The target was adenylyl-sulfate kinase from Actinomycetes.

Target sequence: MTQKPVLVVLGGLPGSGKTTLARELARATRAVHVRIDTLEQAIVQSSLAVPDAAEAGYAAGARVALDNLRLGLPVVADCVNPVRASQEGWRGVADEAGVRIVEVHVVCSDPVEHRRRVEERVADIPGHRQPTWSDVASRSLDAWPEATVVDTAGRSPAALADEVRALVG

Starting nanobody, numbered sequentially along the chain: QVQLVESGGGLVQPGRSLRLSCAASGYTENYFLIAWYRQAPGKQRELVASITSGGRTYYADSVKGRFTISRDNGKNTVYLQMNSLKPEDTAVYYCNVYFFYYWGQGTQVTVSS

Computed backbone of the complex, before any changes:
């Protein structure tokens, strides 16, 4: 098939299941997985000696996504996506690449399971400090009405990936 | 070097209009998003409106229907038309190319009787 690639943006709080879903989806579609946490941690741990990445992780991720979309590769962007500006920024990437965007807000609607996921996570990025449940529970996200909500509570990553693939078409 | 210059602010009475301009120079490559933010005294800077390189727009609920963002592709200029101004719109207005750290001095808008 010579169809244009799609940009999929999976956003959500830590512990929502977004990265697990992003990996499953990327494997199934052979998409480039752009994980903002990975970029931010690399920047923070670099010789730049900065206390946090600010918007630099999103900036780098957006450019990597654009480069790969222009090569005809599908991209799965994986980030908290907490503010309107980042949500609009991803739409800007899709516009610049001339591709469709599929926006998914990944949630875990079971608060007991969500807390368990946050507290029991094993770090998979060297040096990355996991947020506490208090950090996650108190975090405010801007509204993202354009996104399809996908709830991971009680569902397998494979079933969720199939649901998102159906949104891609 | 990228430079963003805001202009068009001023003192106006409630219900009046202003048109802000954001002129970009030194940057001829695509940018994903140009946005207007505002910051009132003692408050955090907030996103007001944005426009993508493809013309897709966003407006904060507090300004929707009153403000219009537009761009002149040939001049690398983005405008914010602000109609039906309210005292709550009083703030310093900044433009920003999203993913740049650069913030200029902004342009003051004051809406007062």
């Amino acid at each position: 098939m010579t169809q244009k690639p799609v940009l999929v943006v999976l956003g959500g709080l830590p512990g929502s299941g977004k990265t697990t879903l992003a990996r499953e989806l990327a494997r199934a579609t052979r998409a480039v997985h752009v994980r903002i946490d990975t970029l931010e941690q690399a920047i923070v741990q670099s010789s730049l000696a900065v206390p946090d990445a600010a918007e630099a992780g999103y900036a780098a991720g957006a450019r990597v996504a654009l480069d790969n979309l222009r090569l005809g590769l599908p991209v799965v962007a994986d980030c908290v996506n907490p503010v309107r500006a980042s949500q609009e920024g991803w739409r800007g990437v899709a516009d610049e690449a001339g591709v469709r965007i599929v926006e998914v807000h990944v949630v875990c609607s079971d608060p007991v399971e969500h807390r368990r996921r946050v507290e029991e996570r094993v770090a998979d990025i060297p040096g990355h400090r996991q947020p506490t449940w208090s950090d996650v529970a108190s975090r405010s996200l801007d509204a993202w009405p354009e996104a399809t909500v996908v709830d991971t509570a009680g569902r397998s990553p494979a079933a969720l990936a199939d649901e998102v693939r159906a949104l891609v078409g | 070097q990228v430079q963003l210059v805001e202009s068009g602010g001023g003192l106006v009475q409630p219900g009046r209009s202003l048109r802000l301009s954001c002129a970009a120079s030194g940057y001829t490559e695509n940018y994903f998003l140009i946005a207007w933010y505002r910051q009132a005294p003692g408050k955090q800077r907030e996103l007001v409106a944005s426009i993508t390189s493809g013309g897709r727009t966003y407006y904060a609920d507090s300004v929707k229907g009153r403000f219009t963002i537009s761009r002149d592709n040939g001049k690398n200029t983005v405008y914010l038309q602000m109609n039906s101004l309210k005292p709550e719109d009083t703030a310093v207005y900044y433009c920003n190319v999203y993913f740049f750290y650069y913030w200029g001095q902004g342009t003051q808008v004051t809406v007062s009787s």

All structures and changes in binding described here were computational predictions, not laboratory measurements.

The first variant, Y98R with F100V in CDR3, was computed to bind far more weakly than the starting design, which served as the reference. The binder's Y98 had rested against target A85, S86 and G89, while F100 had no consistent contact. Arginine may have suited that small, uncharged patch poorly, but the variant could not be placed reliably on the target, so its new contacts were unknown.

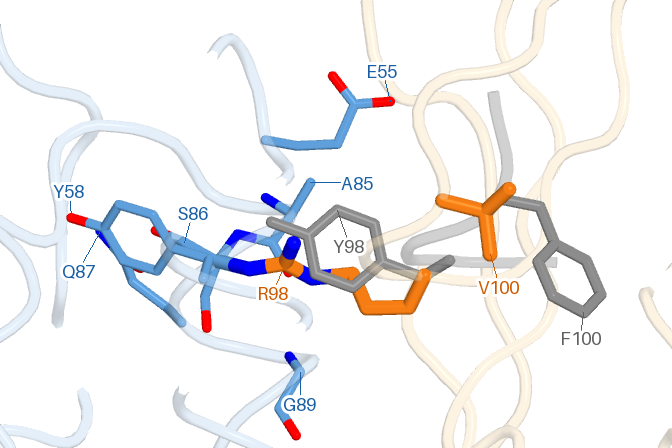
Y98R and F100V near target E55, Y58, A85, S86 and G89, with old side chains gray, new ones orange and target residues blue. Only one of the repeated predictions is pictured each time, with dashes for its possible hydrogen bonds; the discussion ignores those that don't recur across predictions.

G54Y, R56W and Y98M together left the predicted hold on the target much looser, with no dependable binding geometry. In CDR2, G54 had only grazed target D95, whereas R56 had formed a salt bridge with it while lying against the like-charged target R91. Tryptophan could not supply that charge pair, though the bulk added at 54 or the ring lost at 98 might also have mattered.

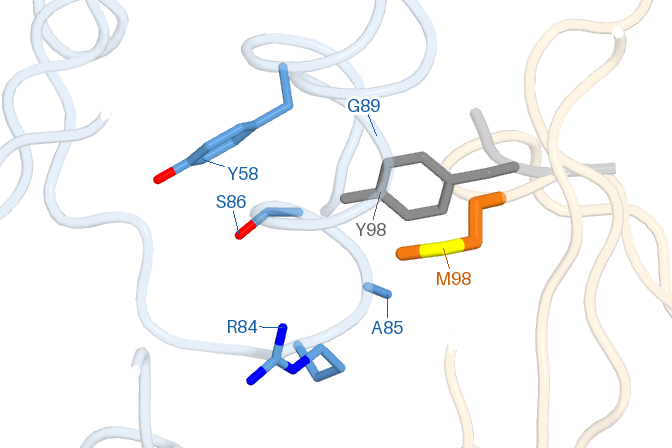
Y98M, laid onto the reference pose, near target Y58, A85, S86 and G89.

Following S53R, F99Y and F100L, the nanobody was expected to bind far more weakly. Its S53 in CDR2 had hydrogen-bonded to target E96, and its F99 in CDR3 had lain against target Y58, A59, A62 and G89. A long arginine or an added hydroxyl might not have fitted these sites, but the model was too uncertain to tell.

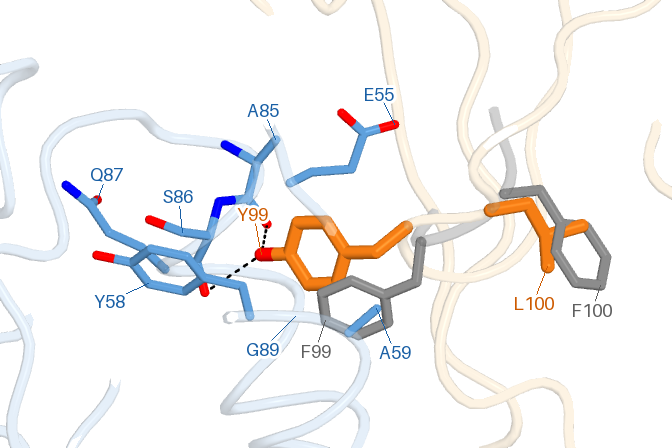
F99Y and F100L near target E55, Y58, A59 and G89.

Relative to the reference, Y27V, Y58F and F99N made the modelled interaction much weaker, and no trustworthy complex emerged. Y27 in CDR1 had made no regular contact, while the binder's own Y58, in CDR2, had leaned on target R84 and E88. Phenylalanine kept that ring, so a polar asparagine in the largely nonpolar site of F99 seemed the likelier problem, though it was not tested alone.

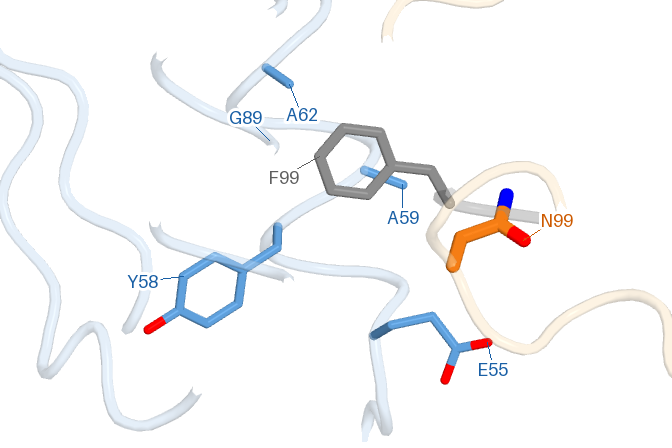
F99N, laid onto the reference pose, near target Y58, A59, A62 and G89.

For L33V in CDR1, computed binding was essentially unaltered. Leucine had sat against target E88, whereas the shorter valine only brushed E88, G89 and G92, and the binder's Y98 lost its contact with target S86. The leucine's packing appeared dispensable, but the reference was retained.

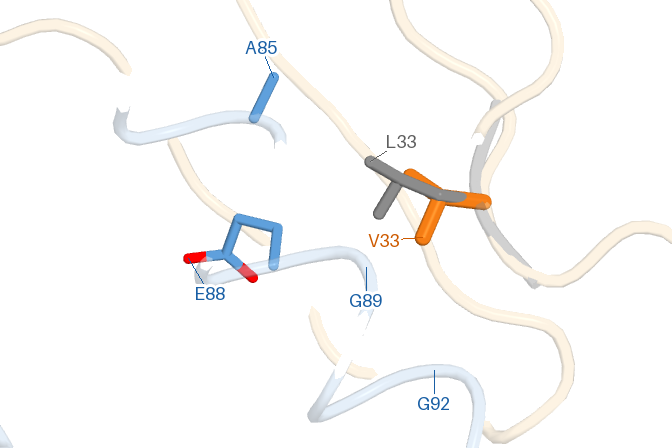
L33V near target A85, E88, G89 and G92.

Y101P in CDR3 left the predicted grip on the target tighter, and this variant became the reference. Tyrosine had packed against target E55, which proline scarcely reached. The neighbouring binder residues rearranged: F99 gave up target A62 and took up E55, A85 and S86, while Y98 left A85 and S86 and now lay against A62 and G89. Since proline restricts the backbone, the gain plausibly came from the shape of the loop.

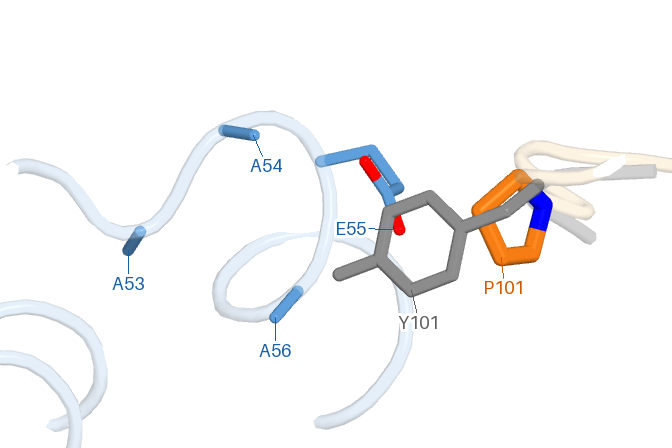
Y101P near target A53, A54, E55 and A56.

With Y98I, the nanobody was predicted to bind more weakly, and the substitution was set aside. Isoleucine met target A85 in place of A62 and G89, which the binder's F99 took over. In CDR1, N30 lost its backbone hydrogen bond to target R63 and its hydrogen bond to R70, and F32 lost target A62. The cost may therefore have reached beyond the substituted loop.

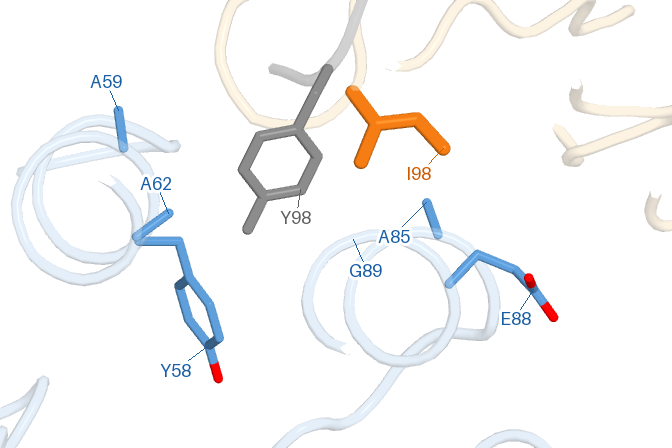
Y98I near target A62, A85 and G89.

Compared with the reference, R56K and Y98T made the computed interaction far weaker, leaving the binder's position unresolved. Lysine kept the positive charge that had paired with target D95, but lacked arginine's flat, multiply hydrogen-bonding end. Threonine offered much less surface than tyrosine to target A62 and G89. Either could have been responsible.

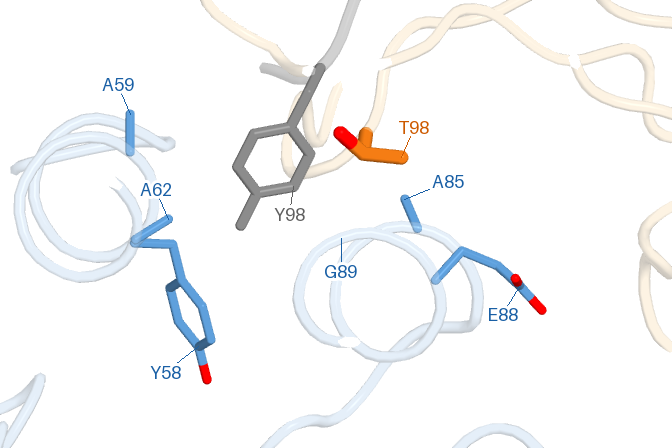
Y98T near target A62, A85 and G89.

The prediction for F32E with F99S was much weaker binding, without a credible arrangement of the two proteins. The binder's F32 had spread across target A62, R63, L66, G92, V93 and E96, and F99 across target E55, Y58, A85 and S86. Replacing both rings with polar groups probably removed too much nonpolar packing, and the glutamate may also have been repelled by E96.

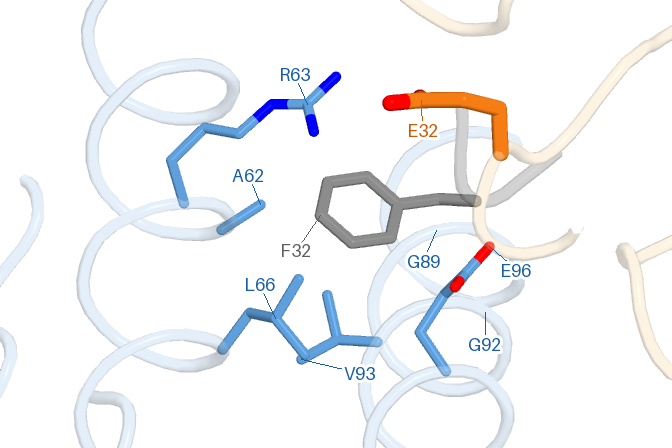
F32E, laid onto the reference pose, near target A62, R63, L66, V93 and E96.

S50I and Y58W, both in the binder's CDR2, loosened the modelled hold greatly. Serine had just skimmed target E88, whereas isoleucine pressed against A85 and E88. Tryptophan kept the tyrosine's contacts with target R84 and E88, and the binder's N30 lost its hydrogen bond to target R70. These contacts did not explain so large a drop, although extra nonpolar bulk around the charged E88 might have been unfavourable.

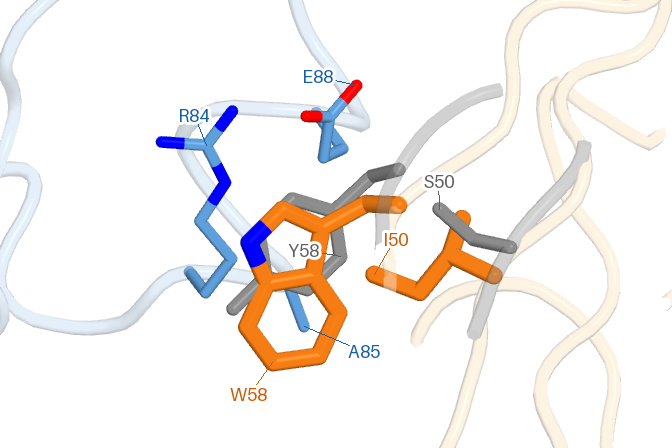
S50I and Y58W near target R84, A85 and E88.

After R56D, F99K and P101N, binding was expected to be far weaker, and the docking was unreliable. Aspartate put a negative charge where arginine had paired with target D95, lysine replaced the ring that had lain against target Y58, and asparagine removed the proline's backbone restraint. Each was a plausible liability, but their effects could not be separated.

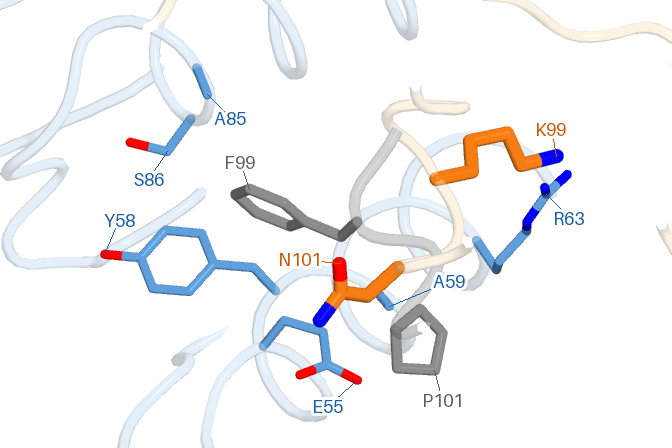
F99K and P101N, laid onto the reference pose, near target E55, Y58, A85 and S86.

Against the reference, S50N, Y98D and F99I weakened the predicted interaction sharply, and no well-defined complex resulted. Asparagine enlarged a residue at the fringe of target E88, while the other substitutions stripped CDR3 of the rings covering target Y58, A62, A85 and G89. Burying an aspartate against alanine and glycine would probably have been costly.

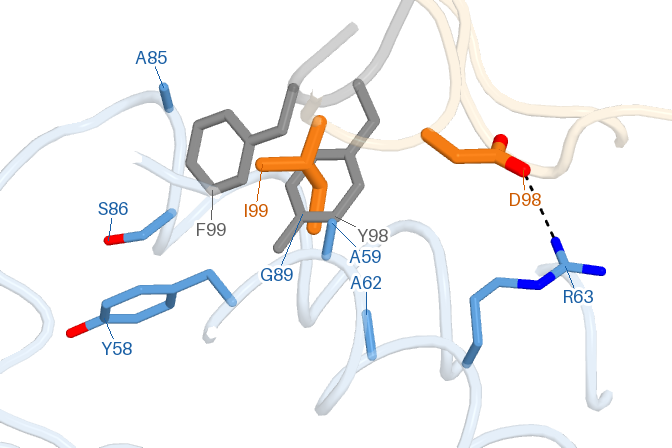
Y98D and F99I near target Y58, A62, A85 and G89.

Binding computed for N30F with F99W was weaker. The binder's N30 had touched target L66 and hydrogen-bonded to R63 and R70, whereas phenylalanine made only glancing contact with R63. Tryptophan at 99 settled against target Y58, A59, A62, G89 and V93, and the binder's Y98 regained A85 and S86. The larger ring thus found room, and the lost hydrogen bonds may have outweighed its packing, though neither substitution was isolated.

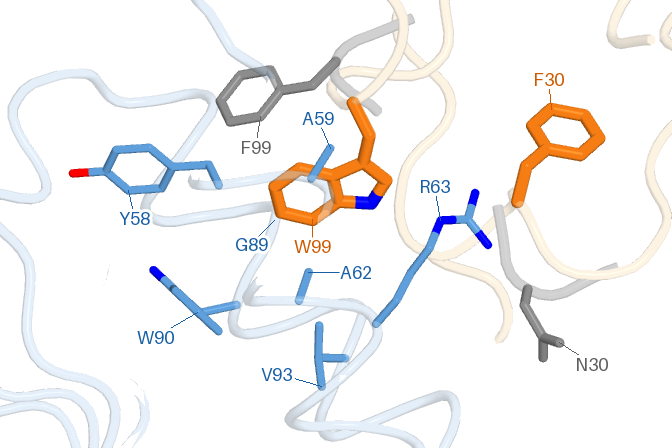
N30F and F99W near target Y58, A59, A62, R63, G89 and V93.

L33V and Y98I together tightened the predicted hold, and both were carried into a new reference. Valine again traded packing on target E88 for light contact with E88, G89 and G92, and isoleucine again met A85. The binder's F99 left target E55 for A62 and G89, and F100 gained target A59.

Separately, L33V had been about neutral in the starting design and Y98I unfavourable in the previous reference. Both side chains lay near the same target helix, so trimming one may have let the other seat better. The binder's N30 lost its hydrogen bonds to target R63 and R70 here too, so that loss alone could not explain the result for Y98I by itself.

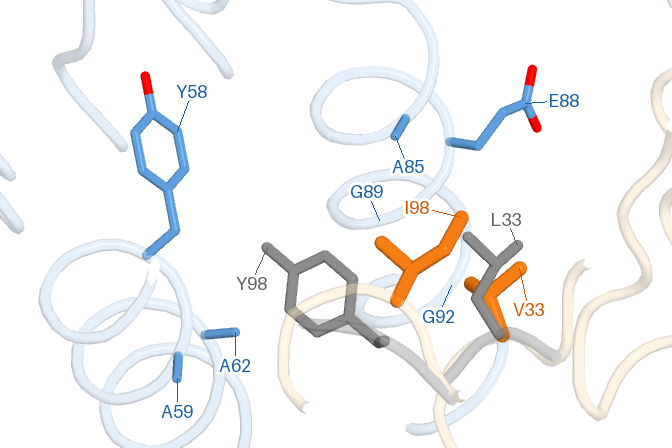
L33V and Y98I near target A85, E88, G89 and G92.

Following F32L, I34M and F100T, the nanobody was predicted to bind more strongly, and all three were kept. Leucine at 32 retained only target R63 and E96 from the phenylalanine's broad footprint, and the binder's N30 gained packing against E96. Position 34 had no lasting target contact before or after. Threonine at 100 gave up target A59 and R63 for a slight touch on E55. The shrinking contacts did not account for the gain, and no single substitution could be credited.

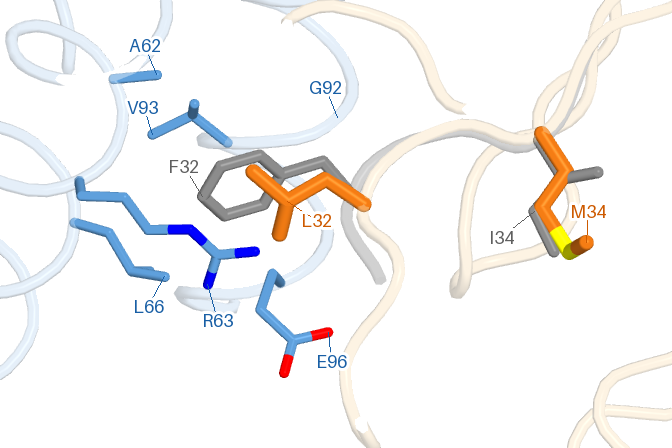
F32L and I34M near target R63, L66, V93 and E96.

This variant was the best overall, with a confidently modelled interface and far stronger predicted binding than the start. It carried F32L, L33V, I34M, Y98I, F100T and Y101P.

Final sequence: QVQLVESGGGLVQPGRSLRLSCAASGYTENYLVMAWYRQAPGKQRELVASITSGGRTYYADSVKGRFTISRDNGKNTVYLQMNSLKPEDTAVYYCNVIFTPYWGQGTQVTVSS

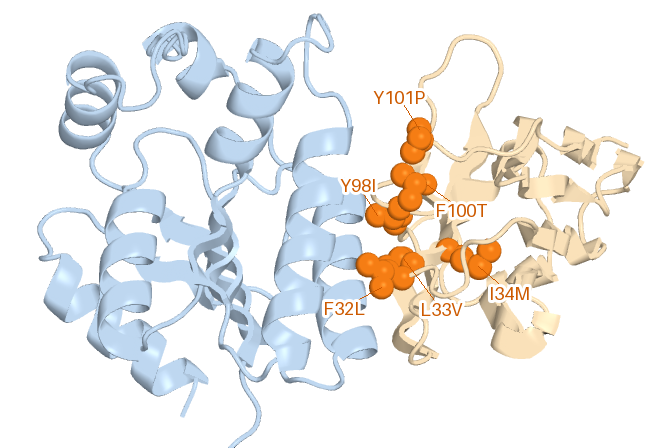
The final complex, with the target pale blue, the binder pale orange and side chains that differ from the start as orange spheres.

Overall, the predictions favoured a binder that combined nonpolar packing on the target's helices with polar contacts to its acidic residues. At binder position 99 they favoured an aromatic ring, with phenylalanine covering target Y58, A59, A62, S86, G89 and W90. In CDR2 they favoured keeping R56 for the salt bridge to target D95, and the small hydroxyl side chains T52 and S53 for hydrogen bonds to D95 and E96. The binder's Y58 and framework L47 covered the target around R84, while N30 made a backbone hydrogen bond to target R63. Around these, the preferred design had an aliphatic L32 against target R63 and E96, a compact I98 against target A85 when paired with V33, a small T100 and proline at 101.

The predictions argued against charged or small polar residues at binder positions 98 and 99, an acid at 32, replacing R56, and added bulk at 50 and 58. These warnings all came from combined substitutions, so each was less certain than the isolated gain from Y101P.